The binder covers a mostly helical surface on a carboxymuconolactone decarboxylase family protein from Methermicoccus shengliensis. This surface runs from the target's N-terminus along a stretch of acidic and hydrophobic side chains, through a loop, and onto a helix bearing lysine and arginine. The binder, a 75-residue miniprotein, meets it mainly with its second and third helices.

Target sequence: MPRAIAYAEKMDEGLGDALSSLYIEVWSEGDIPMKYKHLMAFAIAASNNNIESALKIVERLVKLGATRQEIIETLKLVMWTSGVQVFTDVAGPVMKELEKYGL

Starting binder: SIENMTLEEQKKLFRERLDKAFKESKKVSEFSRAAAEIYEVFLNEITDDKRLKVMKDIAFEYMAKFKEYIKKKAN

Here is the predicted structure of the unmutated complex.
Amino acid sequence: MPRAIAYAEKMDEGLGDALSSLYIEVWSEGDIPMKYKHLMAFAIAASNNNIESALKIVERLVKLGATRQEIIETLKLVMWTSGVQVFTDVAGPVMKELEKYGL
Amino acid sequence: SIENMTLEEQKKLFRERLDKAFKESKKVSEFSRAAAEIYEVFLNEITDDKRLKVMKDIAFEYMAKFKEYIKKKAN
């Protein structure tokens, strides 16, 4: 559960309600299948050097049937679009996380 | 586990958990956060997008009902 929802609720009831609704809306059926929606979210988290979020998303990706190759390919996109240093920072932790799931 | 249930079993369980949160919540944002937490449990167990849409529709139905309930209680 994103910490932002808890913070928003404590700050403003309407904002808390809106963010809770947004969470449910974003992570539901749409034109982009759930696996690829999570690959996009993974790329965004990695590009922002948000390793904690990236690893949580990897766990969900494994459950959604994402392959090692799909995750590596996404990291290639991160390297091209966001730079080699961002890739260097996230690649090790991501590979270790995949090992935990036998990938 | 939830992933092995039929859609009807999943819907029943989802509604049961929302019913409990409905009784326990005192304000709209509290219920909405509880609904999102319950939804997250199902999101982590269900890989079928169409079933997740069913859960979304139910959650929004309950969120609308809770808002009406609170509005009446404030009067």
């Amino acid at each position: 559960m994103p910490r932002a929802i808890a913070y928003a609720e404590k700050m403003d009831e309407g904002l808390g309600d809106a963010l809770s609704s947004l969470y449910i809306e974003v992570w539901s059926e749409g034109d982009i299948p759930m696996k690829y929606k999570h690959l996009m979210a993974f790329a965004i988290a990695a590009s922002n050097n948000n390793i904690e979020s990236a690893l949580k998303i990897v766990e969900r990706l494994v459950k959604l049937g994402a392959t090692r190759q799909e995750i590596i390919e996404t990291l290639k996109l991160v390297m091209w679009t966001s730079g080699v240093q961002v890739f260097t920072d996230v690649a090790g932790p991501v590979m270790k996380e995949l090992e935990k799931y036998g990938l | 586990s939830i992933e092995n249930m039929t859609l009807e079993e999943q819907k029943k369980l989802f509604r049961e958990r929302l019913d409990k949160a409905f009784k326990e919540s005192k304000k709209v944002s509290e219920f909405s956060r509880a609904a999102a937490e319950i939804y997250e449990v199902f999101l982590n167990e269900i890989t079928d997008d169409k079933r997740l849409k069913v859960m979304k529709d139910i959650a929004f139905e309950y969120m609308a009902k809770f808002k009406e309930y609170i509005k009446k209680k404030a009067n």

Every structure and binding outcome here comes from computation, not experiment. Each design mutates the running best, which at first is the starting binder.

## Design 1

R33Y/E40Y/N44W/D49I replaces four polar binder residues. On helix 2, Arg33 pairs with target Glu9, Glu40 bonds to target Met1, Tyr23 and Arg60, and Asn44 hydrogen-bonds to that same arginine. On helix 3, Asp49 bonds to the backbone of target Met34.

Predicted binding goes down with this set. The variant has no reliable placement, so its contacts are unknown, though losing so many polar links is a plausible cause.

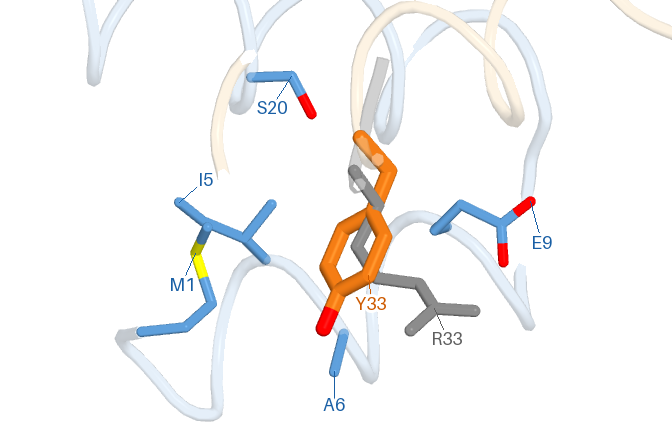
R33Y near target Met1, Ile5 and Glu9, with the old side chain gray, the new one orange and target residues blue. In every panel, a dashed line is a polar contact in that particular model; only those that persist from model to model count as bonds in the text.

## Design 2

E30L changes a helix 2 glutamate whose backbone hydrogen-bonds to target Glu9.

The variant is predicted to bind more avidly than the starting binder and becomes the running best. Leu30 packs against target Glu9, and binder Lys27 gains a salt bridge to target Glu13, although binder Val28 and Ser29 lose contacts. Removing a negative charge beside an acidic patch probably eases repulsion.

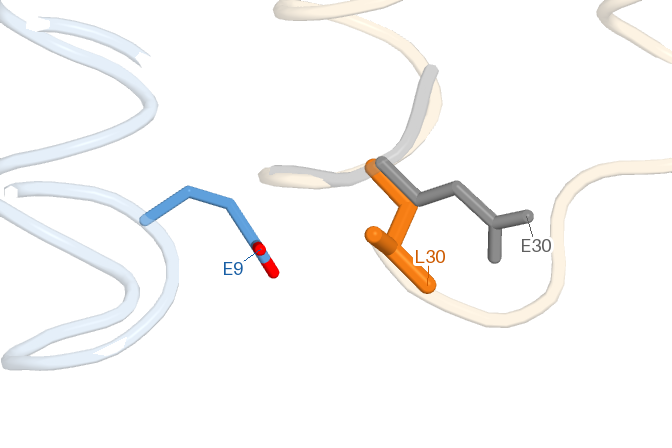
E30L beside target Glu9.

## Design 3

In R33Y/N44D/T47L/D49E, the outgoing Arg33 pairs with target Glu9, and Asn44 bonds through its backbone to target Lys63. Loop residue Thr47 touches target Leu64, and Asp49 meets target Glu29 and Met34.

The change is predicted to help binding, and all four mutations carry forward. Tyr33 lies against target Met1, Ile5 and Ala6, while Asp44 forms a salt bridge with target Arg60. Leu47 covers target Lys63 and Leu64, and Glu49 keeps the hydrogen bond to target Met34. Better charge matching and nonpolar packing may both contribute, but the credit cannot be divided.

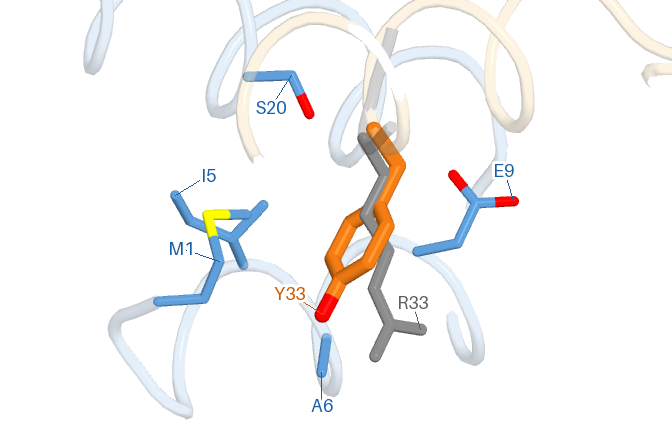
R33Y among target Met1, Ile5, Ala6 and Glu9.

## Design 4

S29D/A35S/K56L/K67P alters both interface helices. Ser29 hydrogen-bonds to target Glu9, Ala35 grazes target Ile24, and binder Lys56 and Lys67 pair with target Glu25 and Asp17, respectively.

Here predicted binding goes down sharply, and no dependable complex emerges. Likely liabilities include an added acid near acids, two lost salt bridges and a proline inside helix 3.

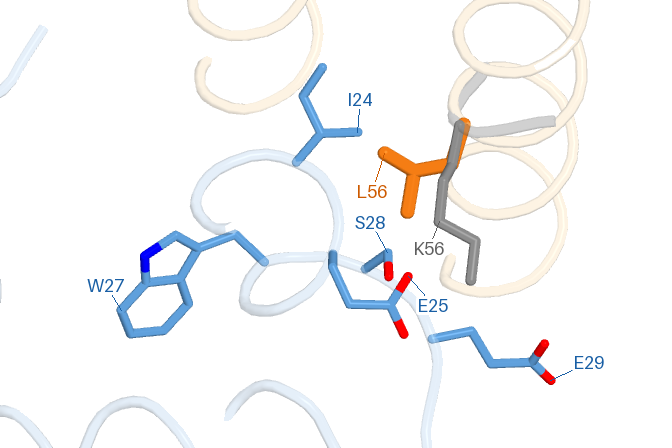
K56L laid onto the earlier design's pose, near target Ile24, Glu25 and Ser28.

## Design 5

Y33W/E49N/K67R revisits Tyr33, which rests on target Met1, Ile5 and Ala6, and Glu49, which bonds to target Met34. Lys67 pairs with target Asp17.

The variant is expected to bind less avidly than the running best. Arg67 keeps the salt bridge, but Trp33 trades target Met1 for Glu9, and Asn49 lacks the hydrogen bond. Either loss could matter.

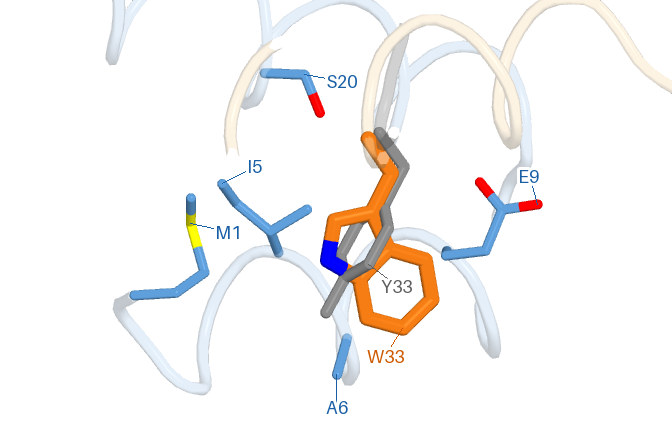
Y33W near target Met1, Ile5, Ala6 and Glu9.

## Design 6

E40L replaces the helix 2 glutamate that hydrogen-bonds to the target's Met1 backbone and Tyr23 and pairs with its Arg60.

This single change hurts predicted binding badly. Leu40 retains only packing against target Tyr23, and binder Ala36 and Leu43 lose touch with target Met1 and Trp27, respectively. The carboxylate appears to tie three separate parts of the target together, which a hydrocarbon side chain cannot do.

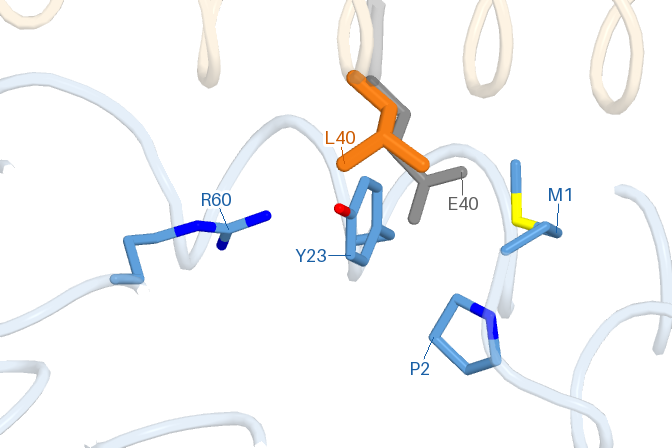
E40L among target Met1, Pro2, Tyr23 and Arg60.

## Design 7

S29R/L47F/F60L spans the site. Ser29 contacts target Glu9 and Glu13, Leu47 rests on target Lys63 and Leu64, and binder Phe60 covers target Ser21, Ile24 and Glu25.

For this trio, computed binding falls steeply. The binder's position is uncertain, so contacts cannot explain why, and the arginine's apparent charge match is not enough to rescue the set.

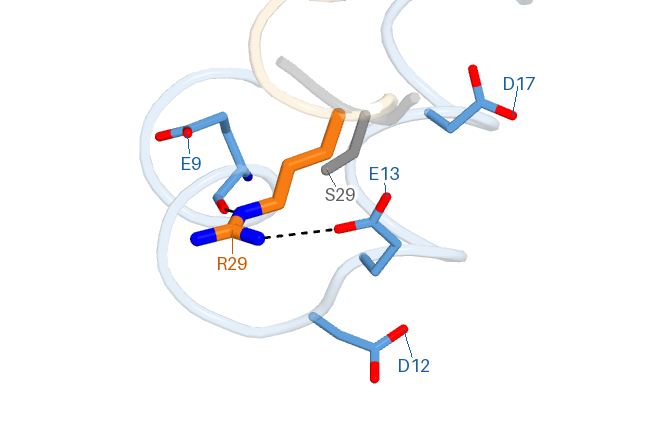
S29R near target Glu9, Asp12, Glu13 and Asp17.

## Design 8

L30E/Y33R/D44N/E49D restores four starting residues. Leu30 currently touches target Glu9, Tyr33 the target's N-terminal residues, Asp44 target Arg60, and Glu49 target Glu29, Pro33 and Met34.

The variant is predicted to bind less avidly than the running best. Arg33 regains its salt bridge to target Glu9 but misses Met1 and Ala6, and Asn44 offers target Arg60 only a hydrogen bond. Design 2 suggests that the returning Glu30 accounts for some of the loss.

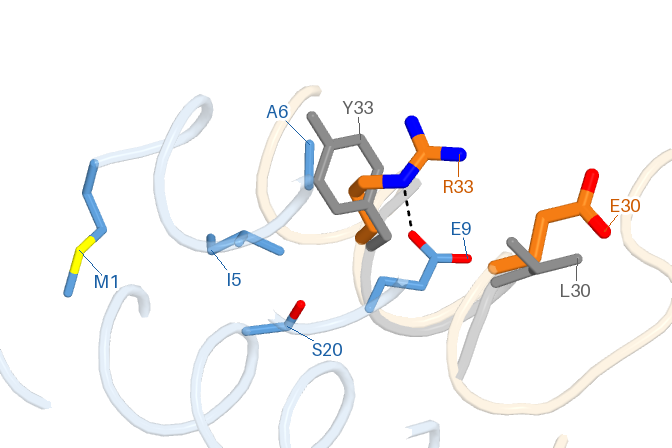
Y33R and L30E near target Met1, Ile5, Ala6 and Glu9.

## Design 9

S32N enlarges a helix 2 serine that sits against target Asp17 and hydrogen-bonds to it.

The change is predicted to hurt binding. Asn32 keeps the bond but loses the packing, and binder Lys67 loses its salt bridge to the same aspartate. Binder Ala36 and Met63 also shed contacts, suggesting that the larger amide disturbs a close fit.

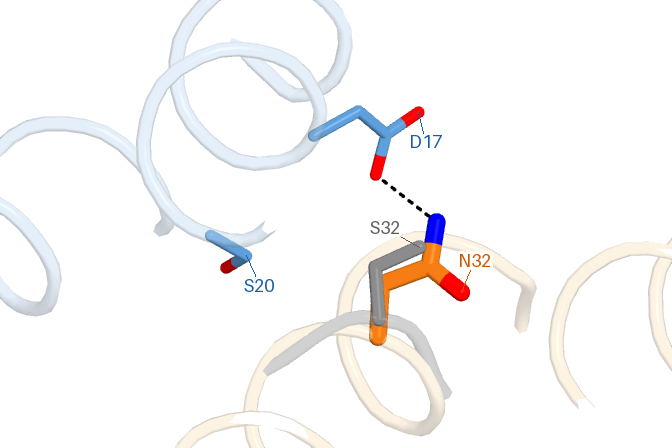
S32N beside target Asp17 and Ser20.

## Design 10

L43K/F60Y/M63P changes three hydrophobic binder residues. Leu43 on helix 2 touches target Trp27 and Arg60. On helix 3, Phe60 covers target Ser21, Ile24 and Glu25, and Met63 meets target Ser21.

With these mutations, predicted binding goes far down, leaving no trustworthy arrangement to inspect. Lysine may be repelled by target Arg60, and proline may distort helix 3.

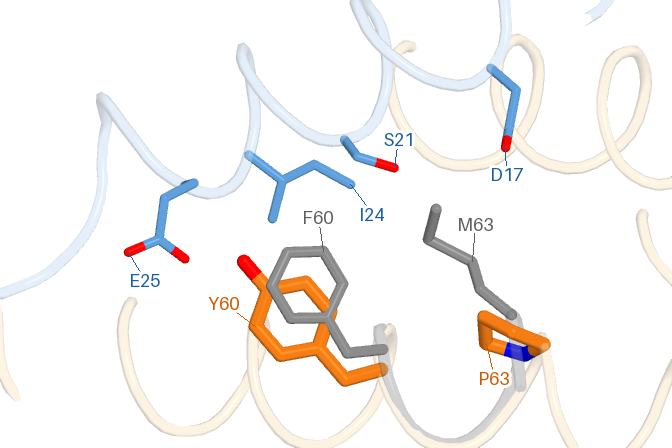
F60Y and M63P laid onto the earlier design's pose, near target Ser21, Ile24 and Glu25.

## Design 11

E37G/E40Q/L47Q alters Glu37, which touches target Met1, and Glu40, which links target Met1, Tyr23 and Arg60. Leu47 lies on target Lys63 and Leu64.

The variant is expected to bind less avidly than the running best. Gln40 still bonds to target Met1 but loses the other polar links. Gly37 hardly reaches the target, and Gln47 exchanges packing for a hydrogen bond to the backbone of target Lys63. This fits a need for negative charge at position 40, without isolating it.

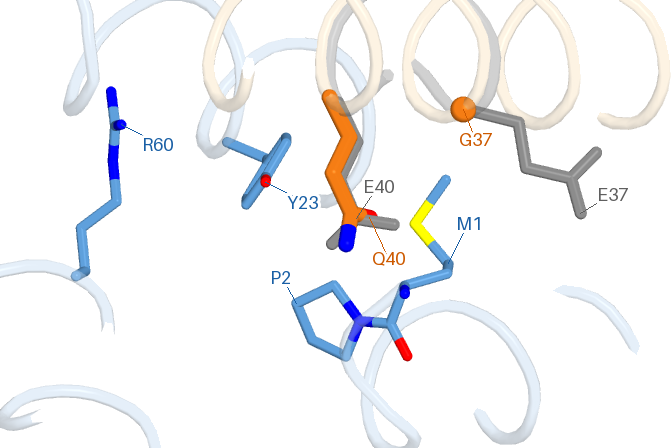
E40Q and E37G near target Met1, Tyr23 and Arg60.

## Design 12

L30M/L43K/D44F/A59H replaces Leu30, against target Glu9, and Leu43, against target Trp27 and Arg60. Asp44 pairs with that arginine, while Ala59 only brushes target Ile24.

The change greatly hurts predicted binding, and the binder cannot be placed with confidence. Adding a positive charge while removing a negative one beside target Arg60 is a plausible cause. Both designs containing L43K fare poorly, though neither tests it alone.

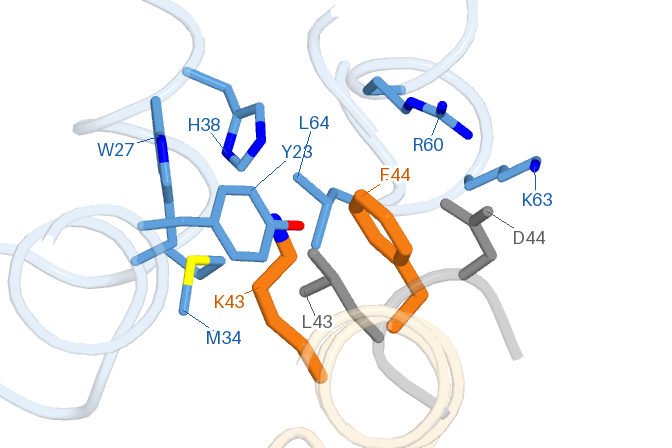
L43K and D44F near target Trp27, Arg60 and Lys63.

## Design 13

E49M replaces the helix 3 glutamate that touches target Glu29, Pro33 and Met34 and hydrogen-bonds to the Met34 backbone.

With methionine here, predicted binding goes down. Met49 touches the same residues but loses the bond, which suggests that this spot favors a good hydrogen-bond acceptor. Asn49 in design 5 also missed that bond.

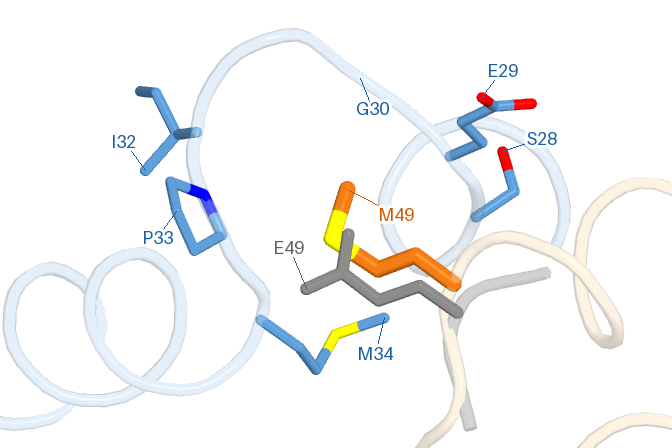
E49M beside target Glu29, Pro33 and Met34.

## Design 14

In D19E/K27T/I46T, loop residue Lys27 forms a salt bridge with target Glu13. Binder Asp19 on helix 1 and Ile46 on helix 2 make no lasting contact with the target.

The variant is predicted to bind more avidly than the running best and replaces it. Thr27 hydrogen-bonds to target Glu13, as does the backbone of binder Ser29. Binder Val28 and Ser29 gain packing against target Asp17 and Gly16, respectively. The start of helix 2 may sit more snugly, although Glu19 and Thr46, still without steady contacts, could act indirectly.

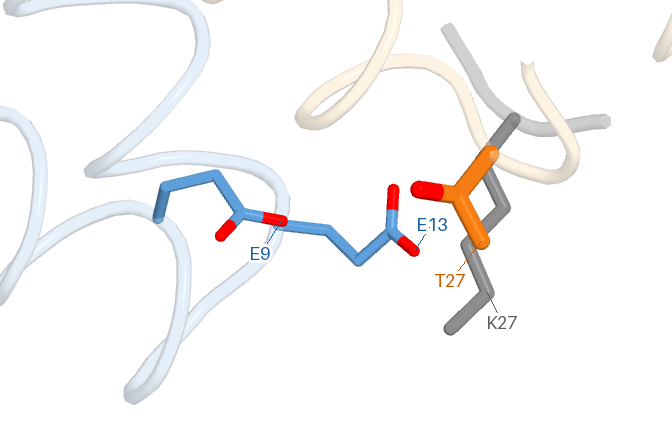
K27T near target Glu9 and Glu13.

## Design 15

S32T/E40R/L43M/K53L changes Ser32, bonded to target Asp17, and Glu40, linked to target Met1, Tyr23 and Arg60. Leu43 touches target Trp27 and Arg60, and Lys53 touches target Glu29.

The change is predicted to hurt binding severely. Thr32 keeps its hydrogen bond, and Met43 and Leu53 still pack against the target, but Arg40 merely touches target Tyr23. Binder Asp44 also loses a salt bridge to target Lys56. Given design 6, the charge reversal at position 40 is the leading suspect.

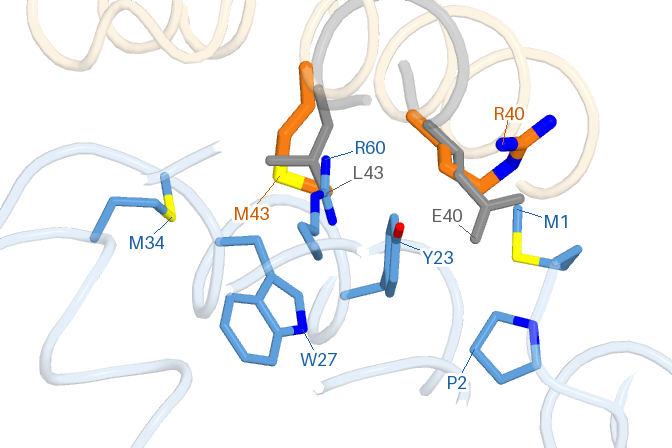
E40R and L43M among target Met1, Tyr23, Trp27 and Arg60.

## Design 16

K71E reverses the charge of a helix 3 lysine that has no persistent contact with the target.

Predicted binding stays about level, and the mutation is not kept. Glu71 does not engage the target either, which probably explains the indifference.

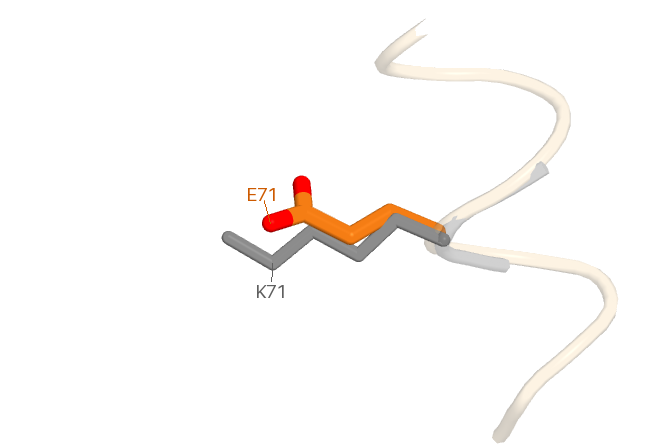
K71E, with no target residue close enough to be drawn.

## What this target wants

The overall best is design 14, which carries D19E/K27T/E30L/R33Y/N44D/I46T/T47L/D49E. It is predicted to bind far better than the starting binder, with a confidently modelled interface.

Final binder: SIENMTLEEQKKLFRERLEKAFKESKTVSLFSYAAAEIYEVFLDETLDEKRLKVMKDIAFEYMAKFKEYIKKKAN

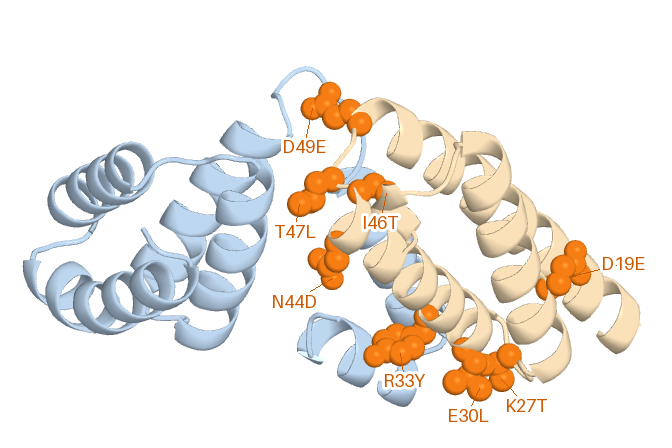
The final complex, with the target pale blue, the binder pale orange and side chains that differ from the start as orange spheres.

Single mutations give the firmest lessons. The predictions most strongly favor glutamate at binder position 40, joining target Met1, Tyr23 and Arg60. They also favor leucine over glutamate at 30 beside target Glu9, a small serine at 32 against target Asp17, and a carboxylate at 49 that reaches the backbone of target Met34.

Grouped mutations give weaker support to tyrosine at 33 on the target's N-terminal patch, aspartate at 44 facing target Lys56 and Arg60, leucine at 47 on target Leu64, and threonine at 27 by target Glu13. The best model also keeps binder Tyr39, Leu43 and Phe60 over the hydrophobic patch of target Ile24 and Trp27, with binder Lys56 and Lys67 pairing with target acids.

The predictions disfavor exchanging well-placed polar bonds for packing alone. Less certainly, they argue against positive charge near target Arg60 and proline within helix 3. They favor a binder that matches each region in turn, with acids toward the basic helix, lysines toward the acidic stretch and hydrophobic side chains between.